# Mutating a nanobody against Immunity protein 53

The target was Immunity protein 53 of a polymorphic toxin system from Actinomycetes.

Target sequence: MIRFDLAEFAAAVHRCAPRWERAGIRWTLTFGPEYDKPAAWVDCETGDSTGHLIVWTSGEAELDTADLTTGIVHPTHYDLTGPQELHTCLDELTNRLTGTV

Starting nanobody, numbered sequentially along the chain: QVQLQESGGGLVQAGGSLRLSCAASGHTSIINAMGWFRQAPGKEREFVGAIRVRVGITSYADSVKDRFTISRDNAKNTVYLEMNNLKPEDTAVYYCAAGFGGLLGIRSGRYVEYWGQGTQVTVSS

Structure prediction before any mutation:
Amino acid sequence: MIRFDLAEFAAAVHRCAPRWERAGIRWTLTFGPEYDKPAAWVDCETGDSTGHLIVWTSGEAELDTADLTTGIVHPTHYDLTGPQELHTCLDELTNRLTGTV
Amino acid sequence: QVQLQESGGGLVQAGGSLRLSCAASGHTSIINAMGWFRQAPGKEREFVGAIRVRVGITSYADSVKDRFTISRDNAKNTVYLEMNNLKPEDTAVYYCAAGFGGLLGIRSGRYVEYWGQGTQVTVSS
């Protein structure tokens, strides 16, 4: 069984933060309660869109982005096997918020 | 640390309407999505609909789409389920659900962190 390290997630978020801030993206990192299935998540906001990326210690992750002008939600599930895959999730989050494909 | 309290259930004639409420209390700032499930006697609990609480975007089960509407009151940390054109098959215990993930996590039921105790809705013909 994989126990995903939420500190690795936090480090990856902080590595993305300068890019987000230059793009005008507001972001907040949150750690959830430490009982049952611990999780951490980042919320990102622009004027037109939001993103929510959550990772659980199980290695499961969910990216949920929304276009506030159309109401369209784009959920994606990940099964992370290691911290390198955080780059993929965070790039996808960033690309959706900046309009790049 | 989060408590969910449903209210507004009751008995209604087919074709009628009800509004359910779910009030969240405690450490509600960590809740990203809330939603509703229902369980009829002898059936498995099923997803009804969910809302991203901060942004107001919703998703619904096909069986209730266009008849049910979810809304929120951020000042009260309360989510509502407006049920219109009710049918006998809508009879169930309705449960409020809340979690840290998004609409996909709530819809699956796997990532529901908090459940309410349920409120009965009975639709008579």
């Amino acid at each position: 069984m994989i126990r995903f390290d939420l500190a690795e997630f936090a480090a990856a978020v902080h590595r993305c933060a300068p890019r987000w801030e230059r793009a005008g993206i507001r972001w907040t990192l949150t750690f959830g309660p430490e009982y049952d299935k611990p999780a951490a998540w980042v919320d990102c906001e622009t004027g037109d869109s939001t993103g929510h990326l959550i990772v659980w210690t199980s290695g499961e992750a969910e990216l949920d982005t929304a276009d506030l002008t159309t109401g369209i939600v784009h959920p994606t599930h990940y099964d992370l096997t290691g911290p390198q895959e955080l780059h993929t999730c965070l790039d996808e989050l960033t690309n959706r918020l900046t309009g790049t494909v | 640390q989060v408590q969910l309290q449903e209210s507004g259930g009751g008995l209604v004639q087919a074709g009628g309407s009800l509004r359910l409420s779910c009030a969240a209390s405690g450490h509600t700032s960590i809740i990203n999505a809330m939603g509703w499930f229902r369980q009829a006697p002898g059936k498995e609990r099923e997803f009804v609909g969910a809302i991203r609480v901060r942004v107001g975007i919703t998703s619904y089960a096909d069986s209730v789409k266009d008849r049910f509407t979810i809304s929120r009151d951020n000042a009260k940390n309360t989510v509502y389920l407006e049920m219109n054109n009710l049918k006998p098959e809508d009879t169930a215990v309705y449960y409020c659900a809340a979690g840290f993930g998004g609409l996909l996590g709530i819809r699956s039921g796997r990532y529901v962190e908090y459940w309410g105790q349920g409120t009965q809705v009975t639709v008579s013909s």

Every structure and binding outcome here was predicted by computer rather than measured.

## 1. N32Y and R52K

The first candidate changed two binder residues: Asn32 in CDR1, which rested against the target's His52, and Arg52 in CDR2, which formed a salt bridge with the target's Asp64. Together the mutations were predicted to strengthen binding, and this candidate became the incumbent, the design on which further mutations were made.

Tyr32 and Lys52 kept the same partners, while the binder's Leu104 gained contact with target Thr76. A tyrosine ring may cover the histidine more fully, but this comparison could not separate the two mutations.

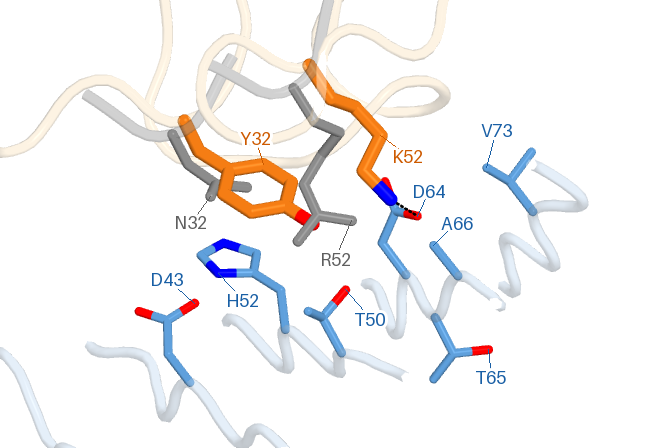
R52K and N32Y, with old side chains in gray, new ones in orange, and target residues including His52 and Asp64 in blue. Here and below, any dashes link polar atoms that lie close in one sampled model; some don't hold up in repeat predictions, and the text doesn't count them.

## 2. Y111G

The binder's Tyr111, in CDR3, lay against the target's Lys37, Trp56 and Glu60 and hydrogen-bonded to that glutamate. With glycine in its place, predicted affinity was about the same, so the incumbent stayed.

Gly111 only grazed target Trp56. The tyrosine apparently added little net benefit, perhaps because its contacts barely repaid the cost of displacing water from charged groups.

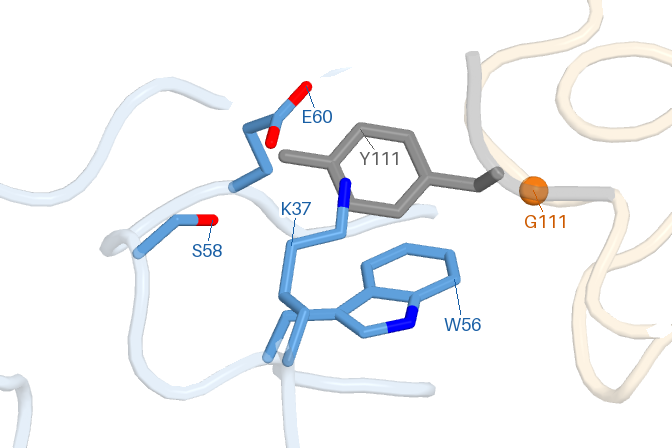
Y111G beside the target's Lys37, Trp56 and Glu60.

## 3. Y111F

This mutation removed only the hydroxyl of binder Tyr111, the residue hydrogen-bonded to target Glu60. The candidate was predicted to bind about as well as the incumbent and was not kept.

Phe111 still touched target Trp56 and Glu60. Elsewhere, binder Tyr114 gained a hydrogen bond to target Tyr35, and binder Leu104 lost its packing with target Glu62. As with glycine, the hydroxyl appeared dispensable.

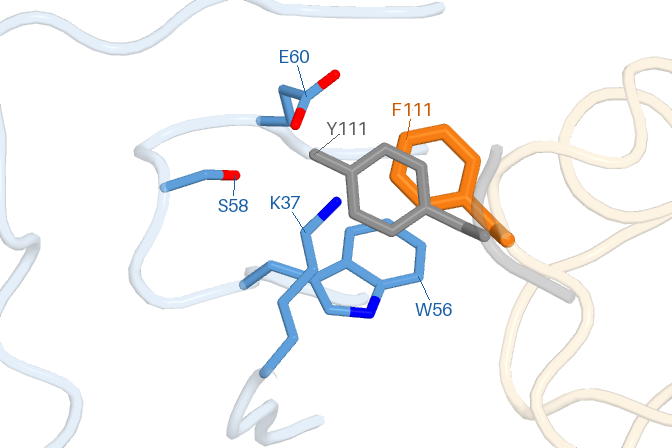
Y111F with target residues Lys37, Trp56, Ser58 and Glu60.

## 4. I57L

In the binder's CDR2, Ile57 sat against the target's Gly71 and Val73. Exchanging it for its isomer leucine was expected to leave affinity essentially unchanged, and isoleucine was retained.

Leu57 reached the same residues, suggesting that this nonpolar patch accepted either branching pattern in a side chain of this size.

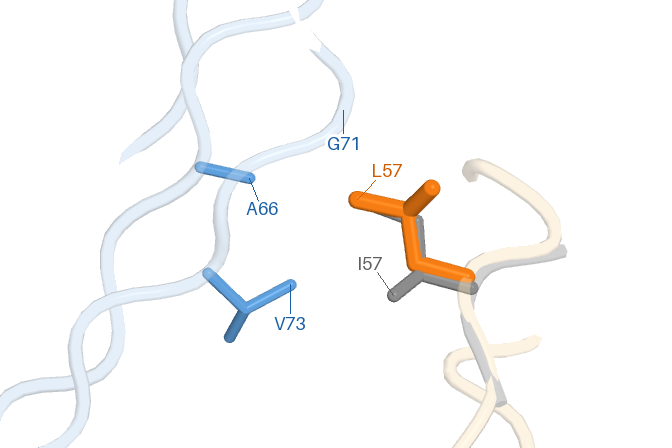
I57L near the target's Ala66, Gly71 and Val73.

## 5. L103R

Leu103 in the binder's CDR3 touched target Val73 and made a backbone hydrogen bond to target Asp64. Arginine here was expected to enhance affinity, and L103R was carried forward.

Arg103 lay along the target's Glu62 and Pro75, both of which binder Leu104 let go. The binder also gained a hydrogen bond from Tyr32 to target Asp64 and a salt bridge from Arg107 to target Glu60. A positive side chain plausibly suited this acidic strand, although the benefit may also have come from the surrounding rearrangement.

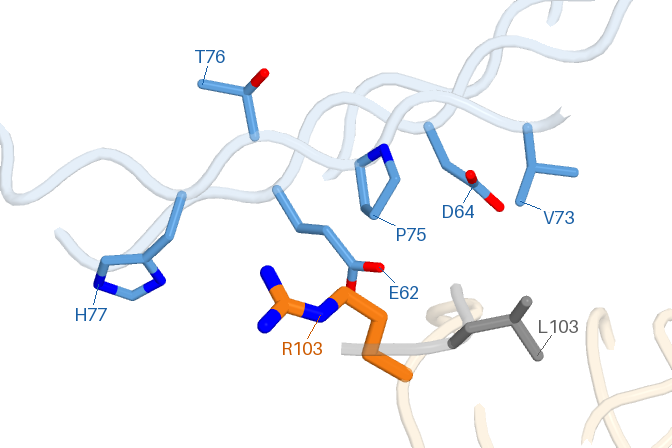
L103R among target residues Glu62, Asp64, Val73 and Pro75.

## 6. Y111F

In the new incumbent, binder Tyr111 contacted the target's Trp56 and Glu60 and retained its hydrogen bond to the latter. Phenylalanine again made no appreciable difference to predicted affinity, so tyrosine remained.

The new ring met target Lys37, Trp56 and Glu60, and binder Arg110 settled against Glu60 too. The hydroxyl seemed just as optional after the CDR3 contacts had rearranged.

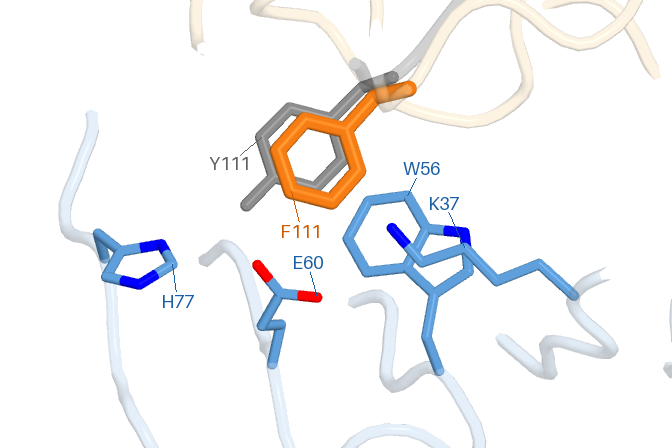
Y111F alongside the target's Lys37, Trp56, Glu60 and His77.

## 7. G101W

Gly101 in the binder's CDR3 only brushed the target's His52, Ile54 and Glu62. The tryptophan candidate was expected to be a much weaker binder and was discarded.

No reliable bound arrangement emerged, leaving no new contacts to interpret. The large indole ring probably needed more room than the interface offered.

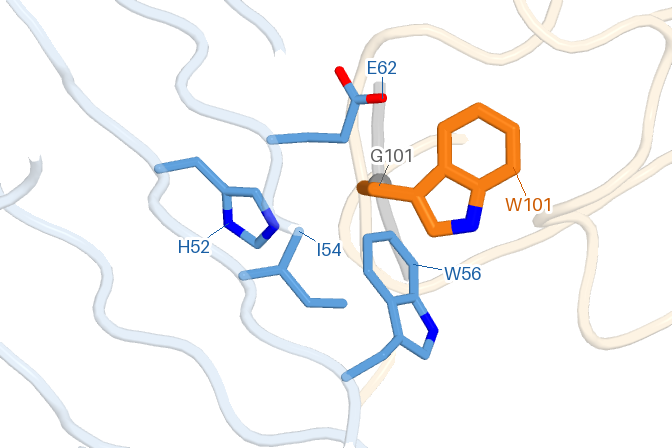
G101W with the target's His52, Ile54, Trp56 and Glu62.

## 8. G102D and R107N

Both mutations fell in the binder's CDR3, where Gly102 made a backbone hydrogen bond to target Glu62 and Arg107 formed a salt bridge with target Glu60. Predicted affinity was far lower, and neither mutation was kept.

Asp102 pressed its negative charge close to the target's Glu62 and Asp64, while Asn107 found no lasting partner. Charge repulsion and the lost salt bridge were both plausible causes, in unknown proportions.

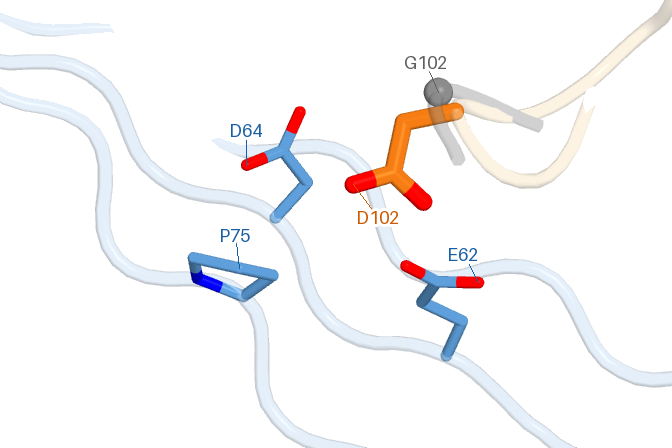
G102D beside target residues Glu62, Asp64 and Pro75.

## 9. G102P

Here binder Gly102, with its backbone bond to target Glu62, was mutated alone. Proline was predicted to weaken binding greatly, leaving the incumbent in place.

Pro102 touched target Trp56, Glu60 and Glu62 but made no hydrogen bond. Binder Ile57 lost contact with target Gly71, as did binder Arg103 with target Glu62. Proline restricts the backbone and lacks an amide hydrogen, so this loop may have depended on glycine's small size and flexibility, a reading also compatible with the aspartate candidate.

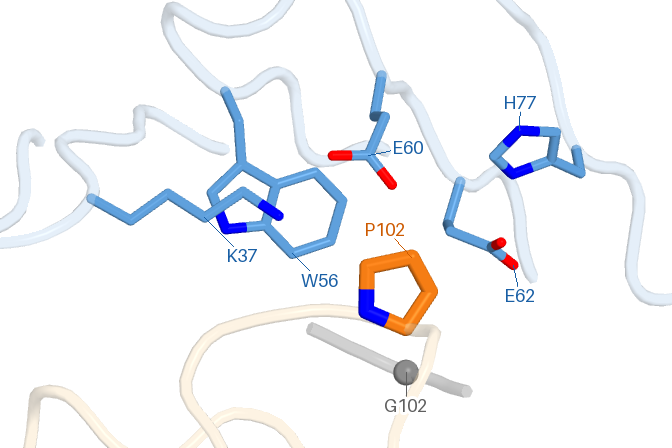
G102P near target Trp56, Glu60 and Glu62, with the old binder superimposed on the new pose.

## 10. F100E

The binder's Phe100, in CDR3, nestled against the target's Pro33 and Trp41, with a backbone hydrogen bond to target His52. With glutamate there, the candidate was predicted to bind far worse and was set aside.

It could not be placed on the target with confidence. A likely explanation was that a charged, water-loving group made a poor substitute for an aromatic ring on this nonpolar surface.

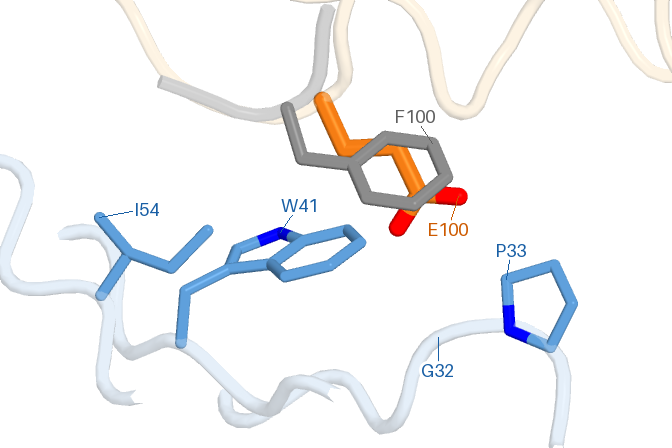
F100E near target Pro33, Trp41 and Ile54, with the variant superimposed on the earlier design's pose.

## 11. F100I and R110K

This candidate replaced binder Phe100, the partner of target Pro33 and Trp41, together with CDR3's Arg110, which had a backbone hydrogen bond to target Lys37 and a salt bridge to target Glu60. The pair was expected to reduce affinity sharply and was not adopted.

Ile100 kept the backbone bond to target His52 and touched Trp41, Ile54 and Trp56, but missed Pro33. Lys110 made no steady contact, and the binder's Arg107 and Tyr111 lost their polar bonds to target Glu60. New CDR2 contacts apparently did not compensate. Preserving hydrophobicity and charge was not enough, though neither mutation could be blamed alone.

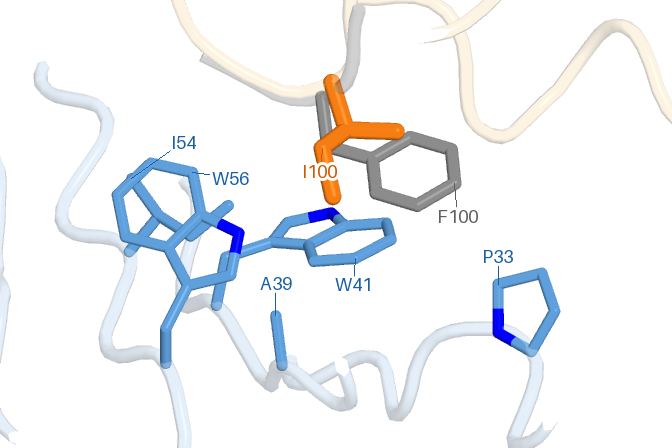
F100I among the target's Pro33, Trp41, Ile54 and Trp56.

## 12. I57V

Valine trimmed one carbon from binder Ile57, which spanned the target's Gly71 and Val73. Predicted affinity was lower, so isoleucine stayed.

Val57 reached only Val73. The binder also lost contacts from Ile30 to target Pro33 and from Val55 to target Leu68, along with Arg107's salt bridge. Since leucine had been tolerated, side-chain size seemed to matter more than branching.

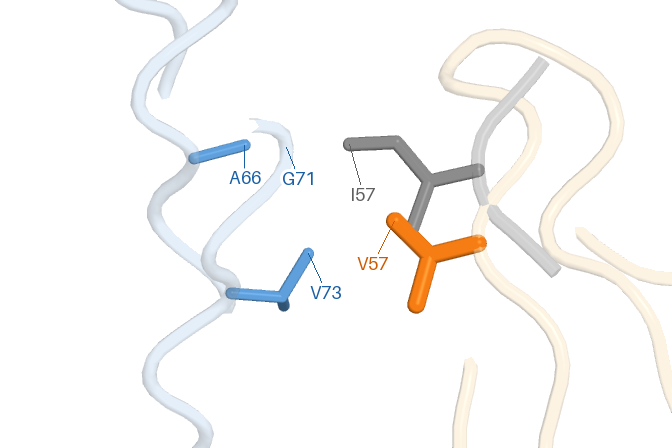
I57V facing target residues Ala66, Gly71 and Val73.

## 13. I30L and Y111W

Ile30 in the binder's CDR1 leaned on the target's Pro33 and Trp41, while binder Tyr111 engaged target Trp56 and Glu60. Mutating both was predicted to weaken binding severely, and the incumbent stood.

Leu30 retained only Pro33, and Trp111 had no stable contact. The nanobody shifted, losing Gly102's backbone bond and Arg107's salt bridge. Either mutation could have been responsible: tolerance of smaller residues at position 111 did not imply room for a larger one.

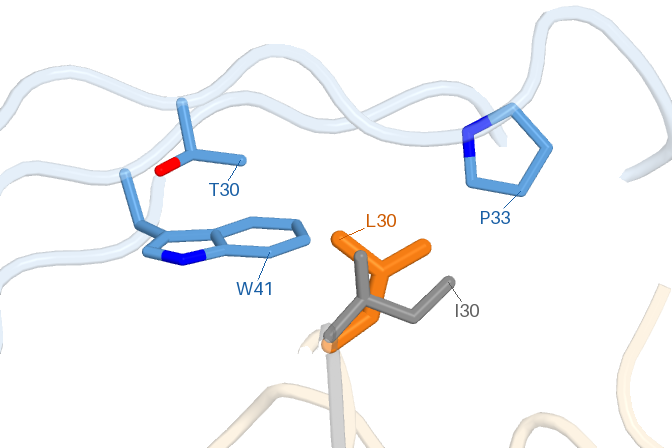
I30L next to the target's Thr30, Pro33 and Trp41.

## 14. I30S

This time binder Ile30, on the target's Pro33 and Trp41, was exchanged by itself for a small polar residue. The candidate was expected to be a far weaker binder and was dropped.

The nanobody adopted a different pose, with Ser30 hydrogen-bonding to the backbone of target Tyr35 and touching target Asp36. Isoleucine's nonpolar bulk had probably helped anchor the original orientation.

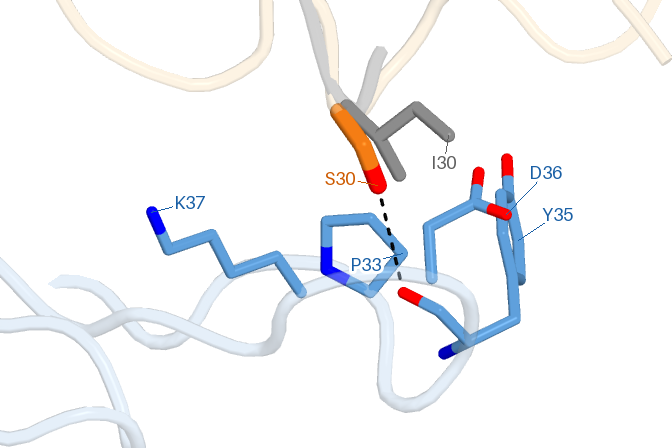
I30S near target Pro33, Tyr35 and Asp36, with the old binder overlaid on the new pose.

## 15. Y32N and F100L

Binder Tyr32 touched target His52 and hydrogen-bonded to Asp64, while binder Phe100 covered target Pro33 and Trp41. With asparagine and leucine in their places, the candidate was predicted to bind much worse and was not retained.

Asn32 kept His52 but lost Asp64. Leu100 kept Trp41 and its backbone bond but lost Pro33, and binder Lys52 gained contact with target Val73. Neither aliphatic replacement at position 100 had reached Pro33, hinting at a role for the flat ring, although each came with a second mutation.

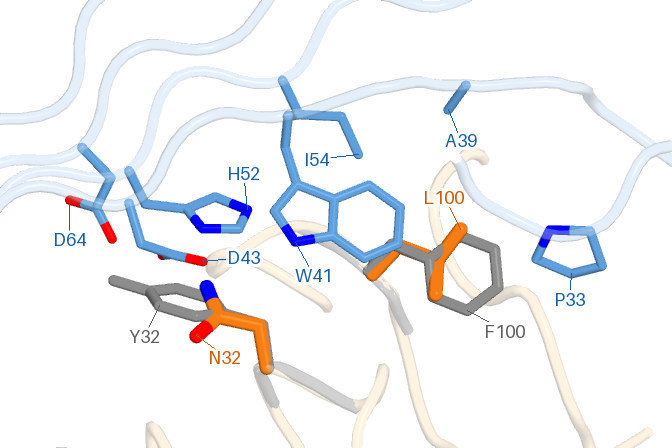
F100L and Y32N with the target's Pro33, Trp41, His52 and Asp64.

## 16. G101A

Alanine added a methyl group to binder Gly101, which had only glancing contact with the target's His52, Ile54 and Glu62. Predicted affinity was higher, and this candidate became the incumbent.

Ala101 rested against target Trp56. The binder's Lys52, Arg107 and Tyr111 gained contacts with target Val73, His77 and Glu62, respectively, while Gly102's backbone bond and Arg103's packing with Glu62 disappeared. The methyl probably filled a small gap that could not accommodate tryptophan.

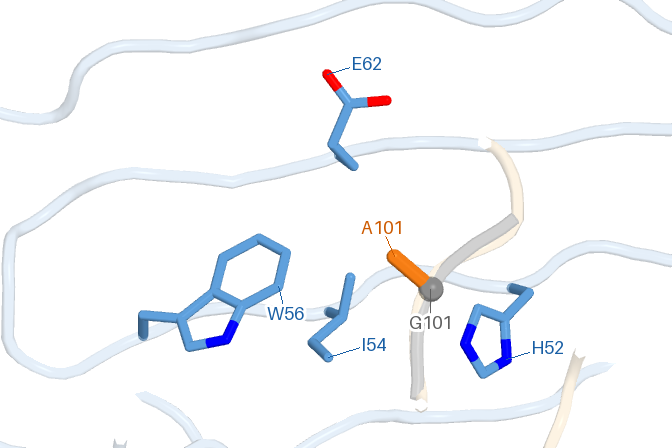
G101A amid target residues His52, Ile54, Trp56 and Glu62.

## 17. Y32L

In this incumbent, binder Tyr32 lay against the target's His52. Leucine was expected to reduce affinity substantially, so tyrosine was kept.

Leu32 still touched His52, and the local contacts did not explain the size of the change. Farther away, despite some new contacts, binder Arg107 lost target Glu60 and His77, and binder Tyr111 lost its packing with Glu60. The aromatic ring may have helped seat the nanobody so that CDR3 could reach those residues.

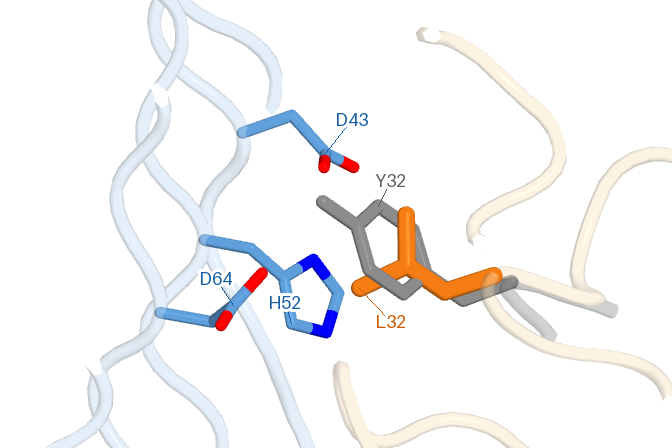
Y32L beside the target's Asp43, His52 and Asp64.

## 18. Y32N

This mutation returned binder Tyr32, the partner of target His52, to the starting asparagine. It was predicted to weaken binding, and the incumbent was unchanged.

Asn32 both touched and hydrogen-bonded to His52, yet the same CDR3 contacts were lost as with leucine. Neither a polar nor an aliphatic residue had matched tyrosine, suggesting that the ring's shape mattered more than hydrophobicity alone. This supported a contribution from N32Y in the first candidate, whereas R52K was never tested separately.

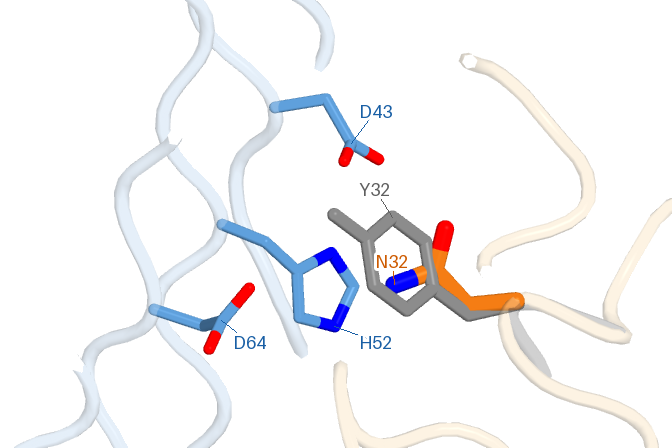
Y32N with target residues Asp43, His52 and Asp64.

## The final design and what the target favored

The best design was candidate 16, carrying N32Y, R52K, G101A and L103R. It was predicted to bind far better than the starting nanobody, with a confidently modelled interface.

Final sequence: QVQLQESGGGLVQAGGSLRLSCAASGHTSIIYAMGWFRQAPGKEREFVGAIKVRVGITSYADSVKDRFTISRDNAKNTVYLEMNNLKPEDTAVYYCAAGFAGRLGIRSGRYVEYWGQGTQVTVSS

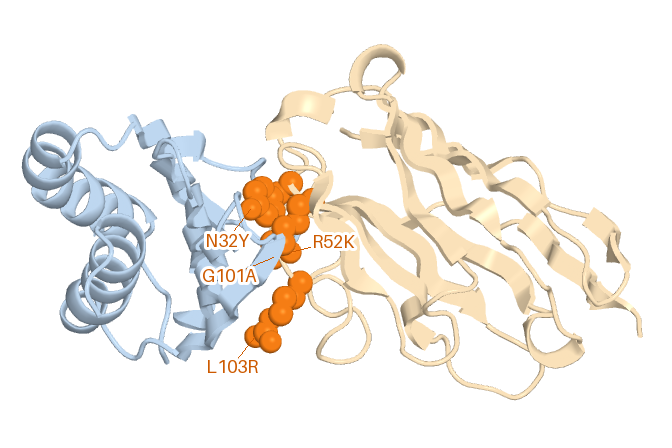
The whole final complex, with the target in pale blue, the binder in pale orange and side chains that differ from the start as orange spheres.

The predictions favored nonpolar cover for the target's Pro33 and Trp41, supplied by the binder's Ile30 and Phe100, and a tyrosine at binder position 32 against target His52. They also favored close size matching: alanine at position 101 against target Trp56, and isoleucine or leucine at 57 across target Gly71 and Val73. Glycine remained the preferred residue at binder position 102.

Along the target's acidic strand, the predictions favored positive partners. In the final model, the binder's Lys52 paired with Asp64, Arg103 with Glu62, and Arg107 and Arg110 with Glu60, although only Arg103 was tested in isolation. Binder Tyr111 appeared less important than its contacts suggested, since glycine and phenylalanine were tolerated in earlier incumbents.

On the binder, the predictions disfavored serine at 30, glutamate at 100, leucine or asparagine at 32, a shorter side chain at 57, great bulk at 101 and proline at 102. Evidence from paired mutations also argued, less firmly, against aliphatic replacements for Phe100 and against adding negative charge or removing arginines opposite the acidic strand.